# Fitting a nanobody to a Ferrimonas host attachment protein

How does a binder cover an oily patch while satisfying the charges around it? That was the problem at this site on a host attachment protein from Ferrimonas, where helices and strands brought aromatic and aliphatic side chains together with glutamates and an arginine. All structures and binding effects were computed, not measured.

Target sequence: MPDTWVLVADSCHARFFTNEQASGPIVEQYALTNPSGRLHRGDIVSDRQGHNRKGDMGHEAKAQQEGISRFASSVCETLEQARNEGELGKLYVVAPPQFLGELRKHQSTPLQKHVAQELGKNLATSDVDTIRDALPNRL

Starting nanobody: QVQLVESGGGLVQAGGSLRLSCAASGSFLTIFRMGWYRQAPGKQRELVAAIRISGRIDYADSVKGRFTLSRDNAKNTVYLQMNSLKPEDTAVYYCNVNTGRDYWGQGTQVTVSS

Predicted complex (target, then binder):
Amino acid sequence: MPDTWVLVADSCHARFFTNEQASGPIVEQYALTNPSGRLHRGDIVSDRQGHNRKGDMGHEAKAQQEGISRFASSVCETLEQARNEGELGKLYVVAPPQFLGELRKHQSTPLQKHVAQELGKNLATSDVDTIRDALPNRL
Amino acid sequence: QVQLVESGGGLVQAGGSLRLSCAASGSFLTIFRMGWYRQAPGKQRELVAAIRISGRIDYADSVKGRFTLSRDNAKNTVYLQMNSLKPEDTAVYYCNVNTGRDYWGQGTQVTVSS
Repeated sequence: MPDTWVLVADSCHARFFTNEQASGPIVEQYALTNPSGRLHRGDIVSDRQGHNRKGDMGHEAKAQQEGISRFASSVCETLEQARNEGELGKLYVVAPPQFLGELRKHQSTPLQKHVAQELGKNLATSDVDTIRDALPNRL
Repeated sequence: QVQLVESGGGLVQAGGSLRLSCAASGSFLTIFRMGWYRQAPGKQRELVAAIRISGRIDYADSVKGRFTLSRDNAKNTVYLQMNSLKPEDTAVYYCNVNTGRDYWGQGTQVTVSS
């Protein structure tokens, strides 16, 4: 039986865990980082309305969104490769609702069939015990 | 683009040890498999050890129990600890990183004197 996987991610981080025994621990196996994911709209510090005119904001926001979309694509490619190699069992996805939406855009139909549950929480920088406690007792 | 930095290697007596390292870098780097191959003169390049995203490690039969592959996820680096070296381990060792296509290091010479 292939292992159960847990993806814990946000627009900046993706952490991949495996679980061998349904009630047992999860083990972090791999991680990806997206440096571009930090530049959210609220991160632009400006004290002048004219400096942040829609054109400038639109260009920067579009570039940030494209970076987030590429990151979500890379995360899904990681899962697709695991699926193609027969290593992906059930998949739990833990991410903020906005990033869950991005992930769904890049998931193939076969990959989506592995998703057992999605949790709309940002635990991407949480320790493993916090993550495990947020998941069902039996995975 | 993936950049690979290999280190380690050299000349060692039979029974000795060496540790190889390979660090990978690049934008949006997704590494599906990372590890080491080797090629002795007149022979084909062969797998030594590789780690998959799942954490599963494949070893060549000839090195099982003597070589240990490990991974530092924070640094995208793999280490190959080579113990109980034999003259038959003499080869050029190549780091391999697969991201959907294969990338190879420049190779490092390992020579085990009898």

Residues are numbered sequentially along each chain, without an antibody scheme. Each round made one or more swaps in the template, the best nanobody so far.

## Round 1: R33A

Arg33, in the binder's CDR1 loop, grazed the target's Glu85. Scoring placed R33A far below the template in predicted binding. No reliable pose emerged. So light a contact hardly explained this, though arginine may have supported the loop or attracted the acidic surface.

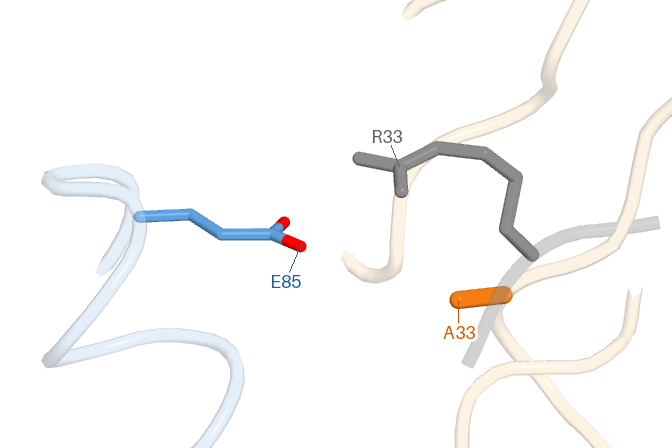
R33A near the target's Glu85, with the old side chain gray, the new one orange and target residues blue. Throughout, dashed lines are the polar contacts of just the one model drawn; the text counts only contacts that most of the models share.

## Round 2: G55A

The binder's Gly55, in CDR2, brushed the target's Gln29. With G55A, binding was expected to be poorer. The complex could not be modelled confidently. Glycine allows backbone angles that other residues resist, and this loop may have needed them.

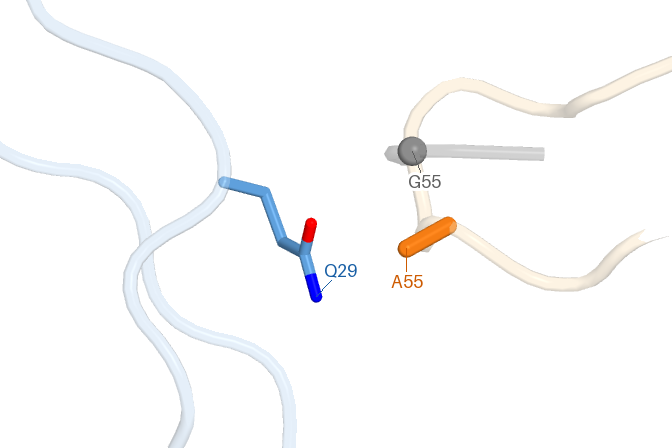
G55A near the target's Gln29.

## Round 3: G55T

The same glycine beside the target's Gln29 became threonine. When G55T was introduced, predicted binding declined sharply. The pose was again uncertain. A branched side chain plausibly strained or crowded the turn more than alanine had.

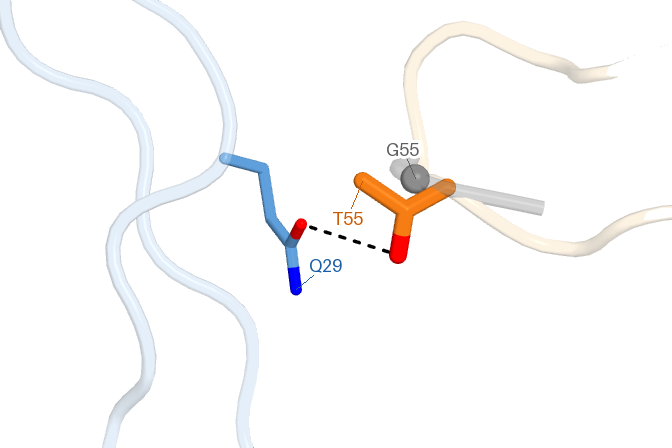
G55T near the target's Gln29.

## Round 4: S54K

The binder's Ser54, in CDR2, lay against the target's Trp5 and hydrogen-bonded to its Glu87. Engineered into the template, S54K greatly loosened modelled binding. No dependable pose remained. Lysine could in principle pair with glutamate, but was probably too long for this spot.

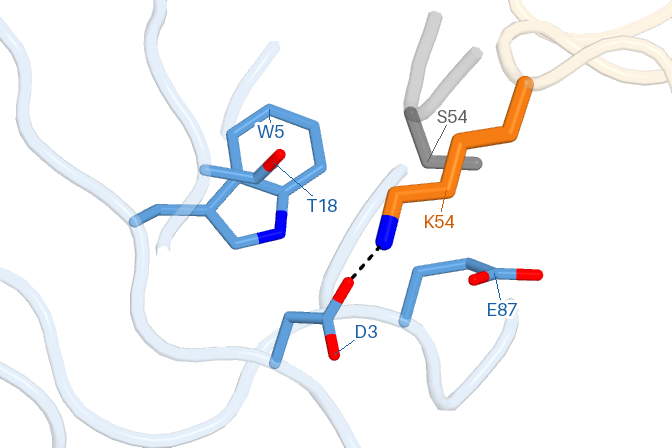
S54K with the target's Asp3, Trp5, Thr18 and Glu87.

## Round 5: T30V, F32Y and R101E

In the binder's CDR1, Thr30 touched the target's Thr78, and Phe32 its Glu77, Thr78 and Gln81. Arg101, in CDR3, had no steady partner. Here's what the trio did: it raised predicted affinity, and became the template.

Val30 met the target's Leu32 and Ser74, Tyr32 kept Gln81, and the binder's Glu101 stayed out of contact. Trading a hydroxyl for a methyl may have suited the leucine neighbor, but no single swap could be credited.

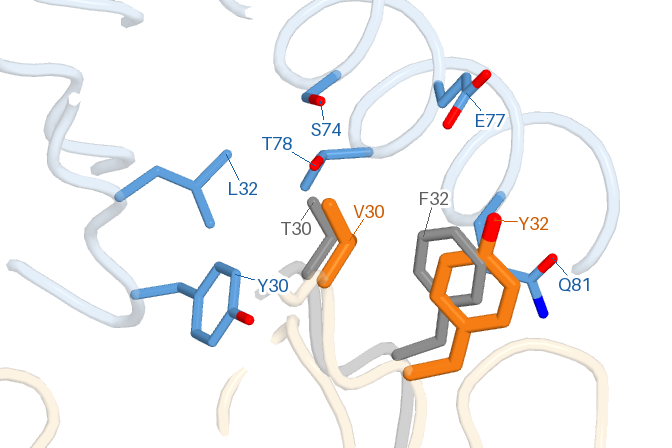
T30V and F32Y with the target's Tyr30, Leu32, Ser74, Glu77, Thr78 and Gln81.

## Round 6: R52F

In this template, the binder's Arg52 in CDR2 only skimmed the target's Glu85 and Glu87. R52F scored below the template in predicted binding. Phenylalanine found no lasting contact, and presumably forfeited a loose attraction to those acids.

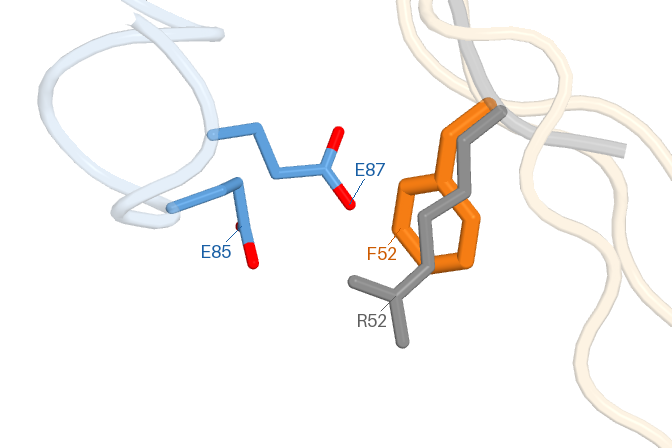
R52F near the target's Glu85 and Glu87.

## Round 7: Y32W, I53T and S54A

The binder's Tyr32 touched the target's Gln81, while Ile53 nestled against its Trp5, Tyr30 and Thr78, and Ser54 met its Trp5 and Glu87. With all three swapped, binding was expected to be much poorer. No clear pose formed. Added bulk, reduced hydrophobic surface or the missing serine hydroxyl could each have contributed.

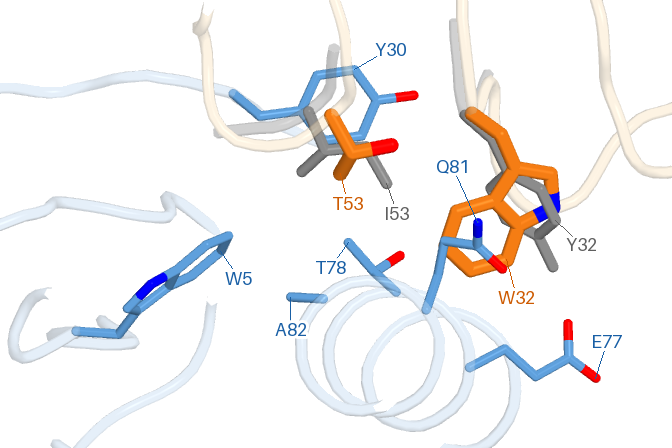
Y32W and I53T laid onto the earlier pose, with the target's Trp5, Tyr30, Glu77, Thr78 and Gln81.

## Round 8: G100R

The binder's Gly100, in CDR3, had no consistent target contact. When G100R was introduced, predicted binding improved greatly, and the swap joined the template.

Arg100 formed a salt bridge with the target's Glu77. The binder's Tyr32 gained a hydrogen bond to that glutamate, and Val30 now reached the target's Glu77 and Thr78. The long, positive side chain apparently helped seat CDR1 against the helix too.

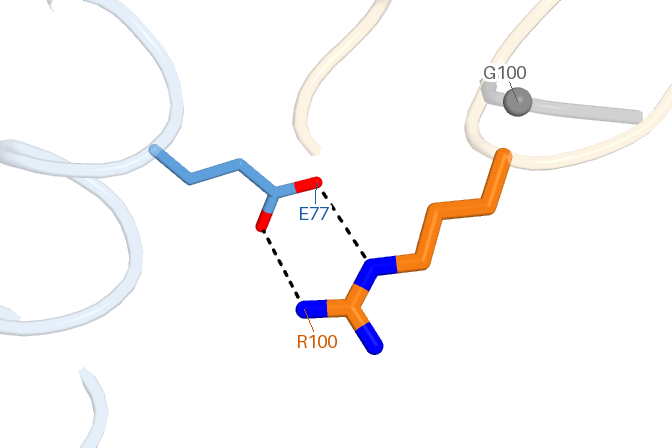
G100R with the target's Glu77.

## Round 9: F28Y

The binder's Phe28, in CDR1, rested on the target's Gly67, Arg70 and Phe71. Adding a hydroxyl through F28Y markedly loosened modelled binding.

Tyr28 kept only Arg70. The binder's Arg52 gained a salt bridge to the target's Glu85, but Val30 left Glu77 and Ile53 left Gln81. The hydroxyl probably fitted poorly against the helix and shifted the interface.

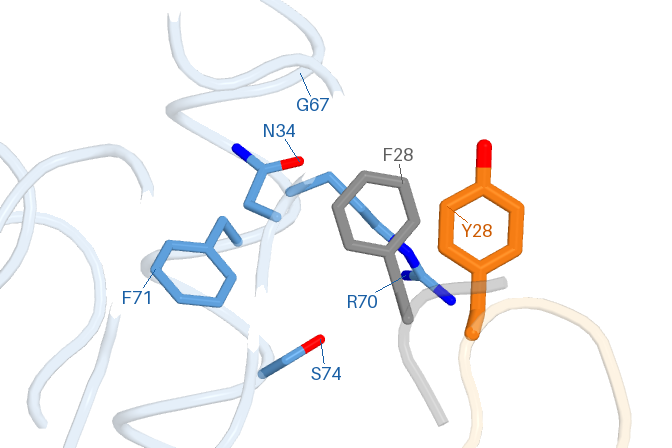
F28Y with the target's Asn34, Gly67, Arg70, Phe71 and Ser74.

## Round 10: F28R, V30L and G55Y

The binder's Phe28 sat on the target's Gly67, Arg70 and Phe71, Val30 on its Leu32, Ser74, Glu77 and Thr78, and Gly55 near its Gln29. Together, the swaps lowered predicted affinity steeply. No trustworthy pose resulted. Charge repulsion from the target's Arg70 was one suspect, and replacing the glycine another.

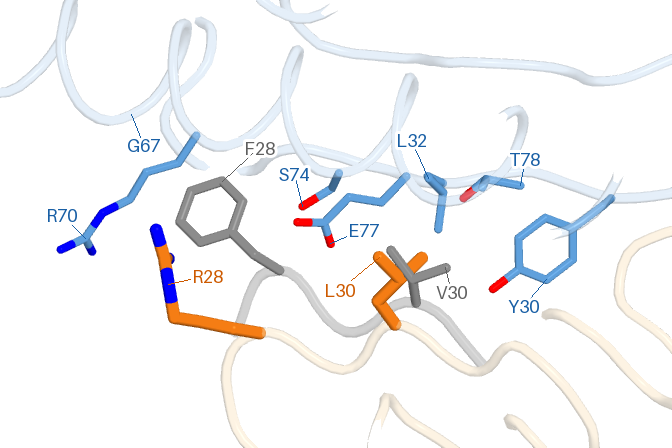
V30L and F28R with the target's Leu32, Gly67, Arg70, Ser74, Glu77 and Thr78.

## Round 11: F28Y, I31N and I53W

Alongside Phe28's helix contacts, the binder's Ile31 made a backbone hydrogen bond to the target's Tyr30, and Ile53 touched its Trp5, Tyr30, Thr78 and Gln81. This combination ranked far below the template in predicted binding. Its pose was unresolved. F28Y alone had been costly, so the other swaps could not be judged.

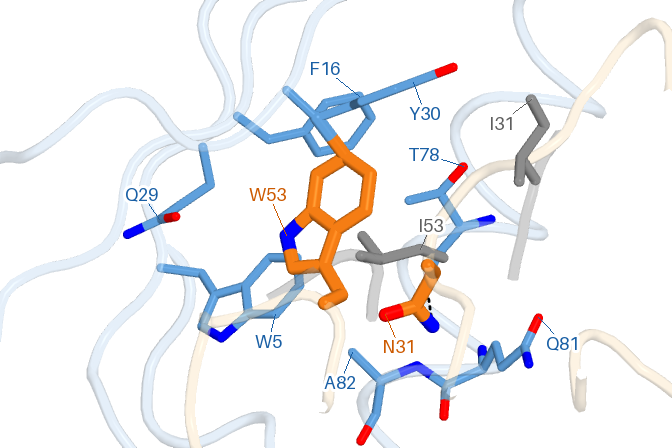
I53W and I31N with the target's Trp5, Gln29, Tyr30, Thr78 and Gln81.

## Round 12: Y32G, R33K and I53L

The binder's Tyr32 engaged the target's Glu77 and Gln81, Arg33 now formed a salt bridge with its Glu85, and Ile53 lay among its Trp5, Tyr30, Thr78 and Gln81. With these swaps, binding was expected to be far poorer.

Gly32 and Lys33 barely reached the target, and Leu53 lost Gln81. New contacts from the binder's Arg52 and Ser54 apparently could not replace the lost packing and polar bonds.

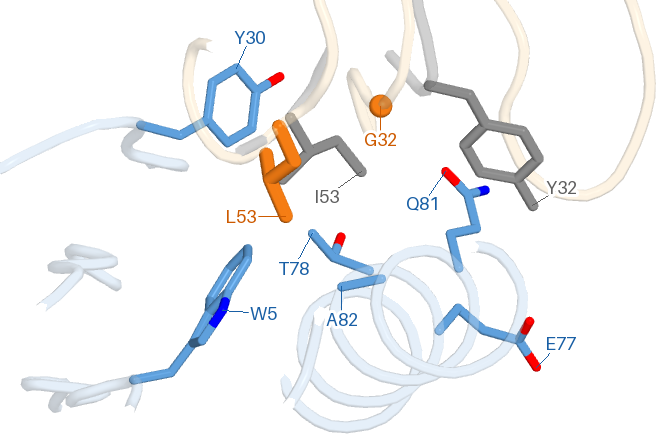
I53L and Y32G with the target's Trp5, Tyr30, Glu77, Thr78 and Gln81.

## Round 13: I53L

This time only the binder's Ile53, between the target's Trp5, Tyr30, Thr78 and Gln81, changed. When I53L was introduced, predicted binding declined steeply.

Leucine kept all but Gln81. Despite some gains elsewhere, the binder's Phe28 lost the target's Arg70 and Phe71, and Val30 lost Ser74. Moving a branch by one carbon seemed enough to unseat CDR1.

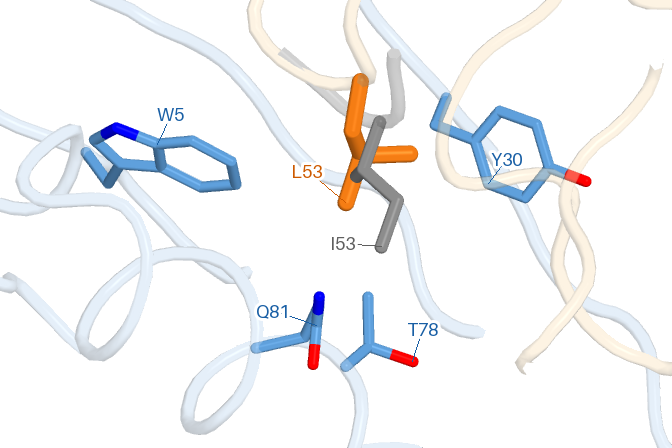
I53L with the target's Trp5, Tyr30, Thr78 and Gln81.

## Round 14: I31Y, R52H and G55P

The binder's Ile31 bonded through its backbone to the target's Tyr30, Arg52 now paired with its Glu87, and Gly55 brushed its Gln29. Built into the template, these swaps greatly weakened modelled binding. No convincing pose survived. Rigid proline and mostly neutral histidine were both plausible causes.

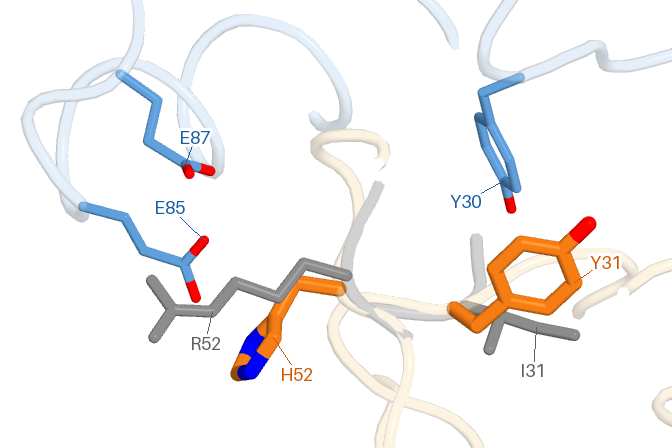
I31Y and R52H laid onto the earlier pose, with the target's Tyr30, Glu85 and Glu87.

## Round 15: N98D

The binder's Asn98, in CDR3, had no steady target contact. Here's what N98D did: it raised predicted affinity, and was carried forward.

Asp98 also stayed clear of the target, while the binder's Arg33 and Arg56 lost their salt bridges to the target's Glu85 and Glu87, respectively. The contacts did not explain the gain.

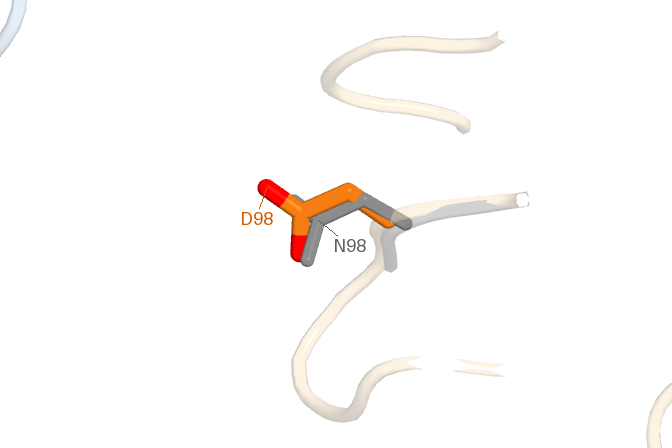
N98D, with no target residue close enough to draw.

## Round 16: L29D, V30F and Y32W

In CDR1, the binder's Leu29 grazed the target's Tyr30 and Leu32, Val30 lay on its Leu32, Ser74, Glu77 and Thr78, and Tyr32 held its Glu77 and Gln81. Scoring put the triple swap far below the template in predicted binding.

Asp29 hydrogen-bonded to the target's Ser74 and both larger rings found contacts, but Trp32 lacked the hydrogen bond to Glu77. The binder's Phe28 also lost the target's Arg70 and Phe71, suggesting that extra bulk displaced the loop.

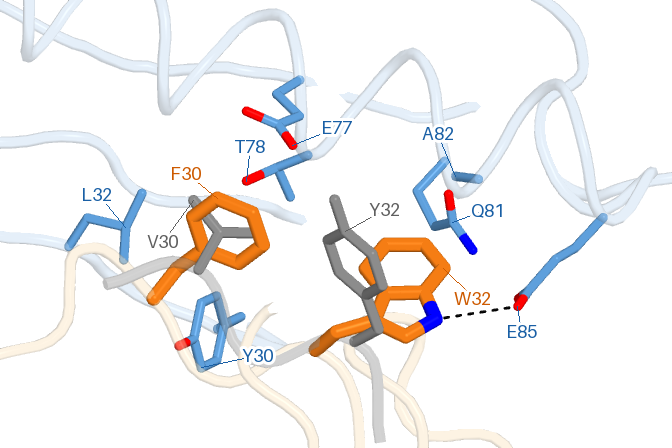
V30F and Y32W with the target's Tyr30, Leu32, Glu77, Thr78 and Gln81.

## What this target wanted

The best design came from round 15 and carried T30V, F32Y, N98D, G100R and R101E. Its predicted binding was far better than the start's, with a confidently modelled interface.

Final nanobody: QVQLVESGGGLVQAGGSLRLSCAASGSFLVIYRMGWYRQAPGKQRELVAAIRISGRIDYADSVKGRFTLSRDNAKNTVYLQMNSLKPEDTAVYYCNVDTREDYWGQGTQVTVSS

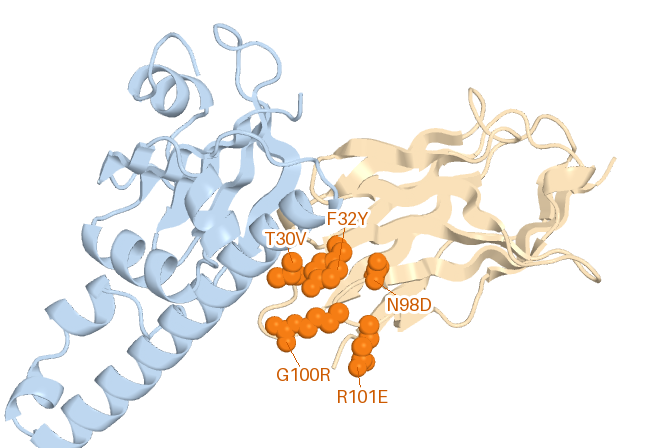
The final complex, with the target pale blue, the binder pale orange and changed side chains as orange spheres.

The predictions favored precisely shaped hydrophobic groups on the binder: Phe28 against the target's Arg70 and Phe71, and Ile53 among its Trp5, Tyr30, Thr78 and Gln81. Compact Val30 and hydrogen-bonding Tyr32 also fitted, though neither was tested alone.

Polar anchors completed the modelled interface. The binder's long, positive Arg100 paired with the target's Glu77, small Ser54 bonded to its Glu87, and Ile31's backbone held its Tyr30. Framework residues Arg71 and Asn73 bonded to the backbone of the target's Gln29.

The predictions also favored keeping the binder's Gly55, Arg33 and Arg52, and an aspartate at 98, despite little direct contact. They argued against a long side chain at 54, and against even tyrosine at 28 or leucine at 53, where near matches in chemistry were poor matches in fit.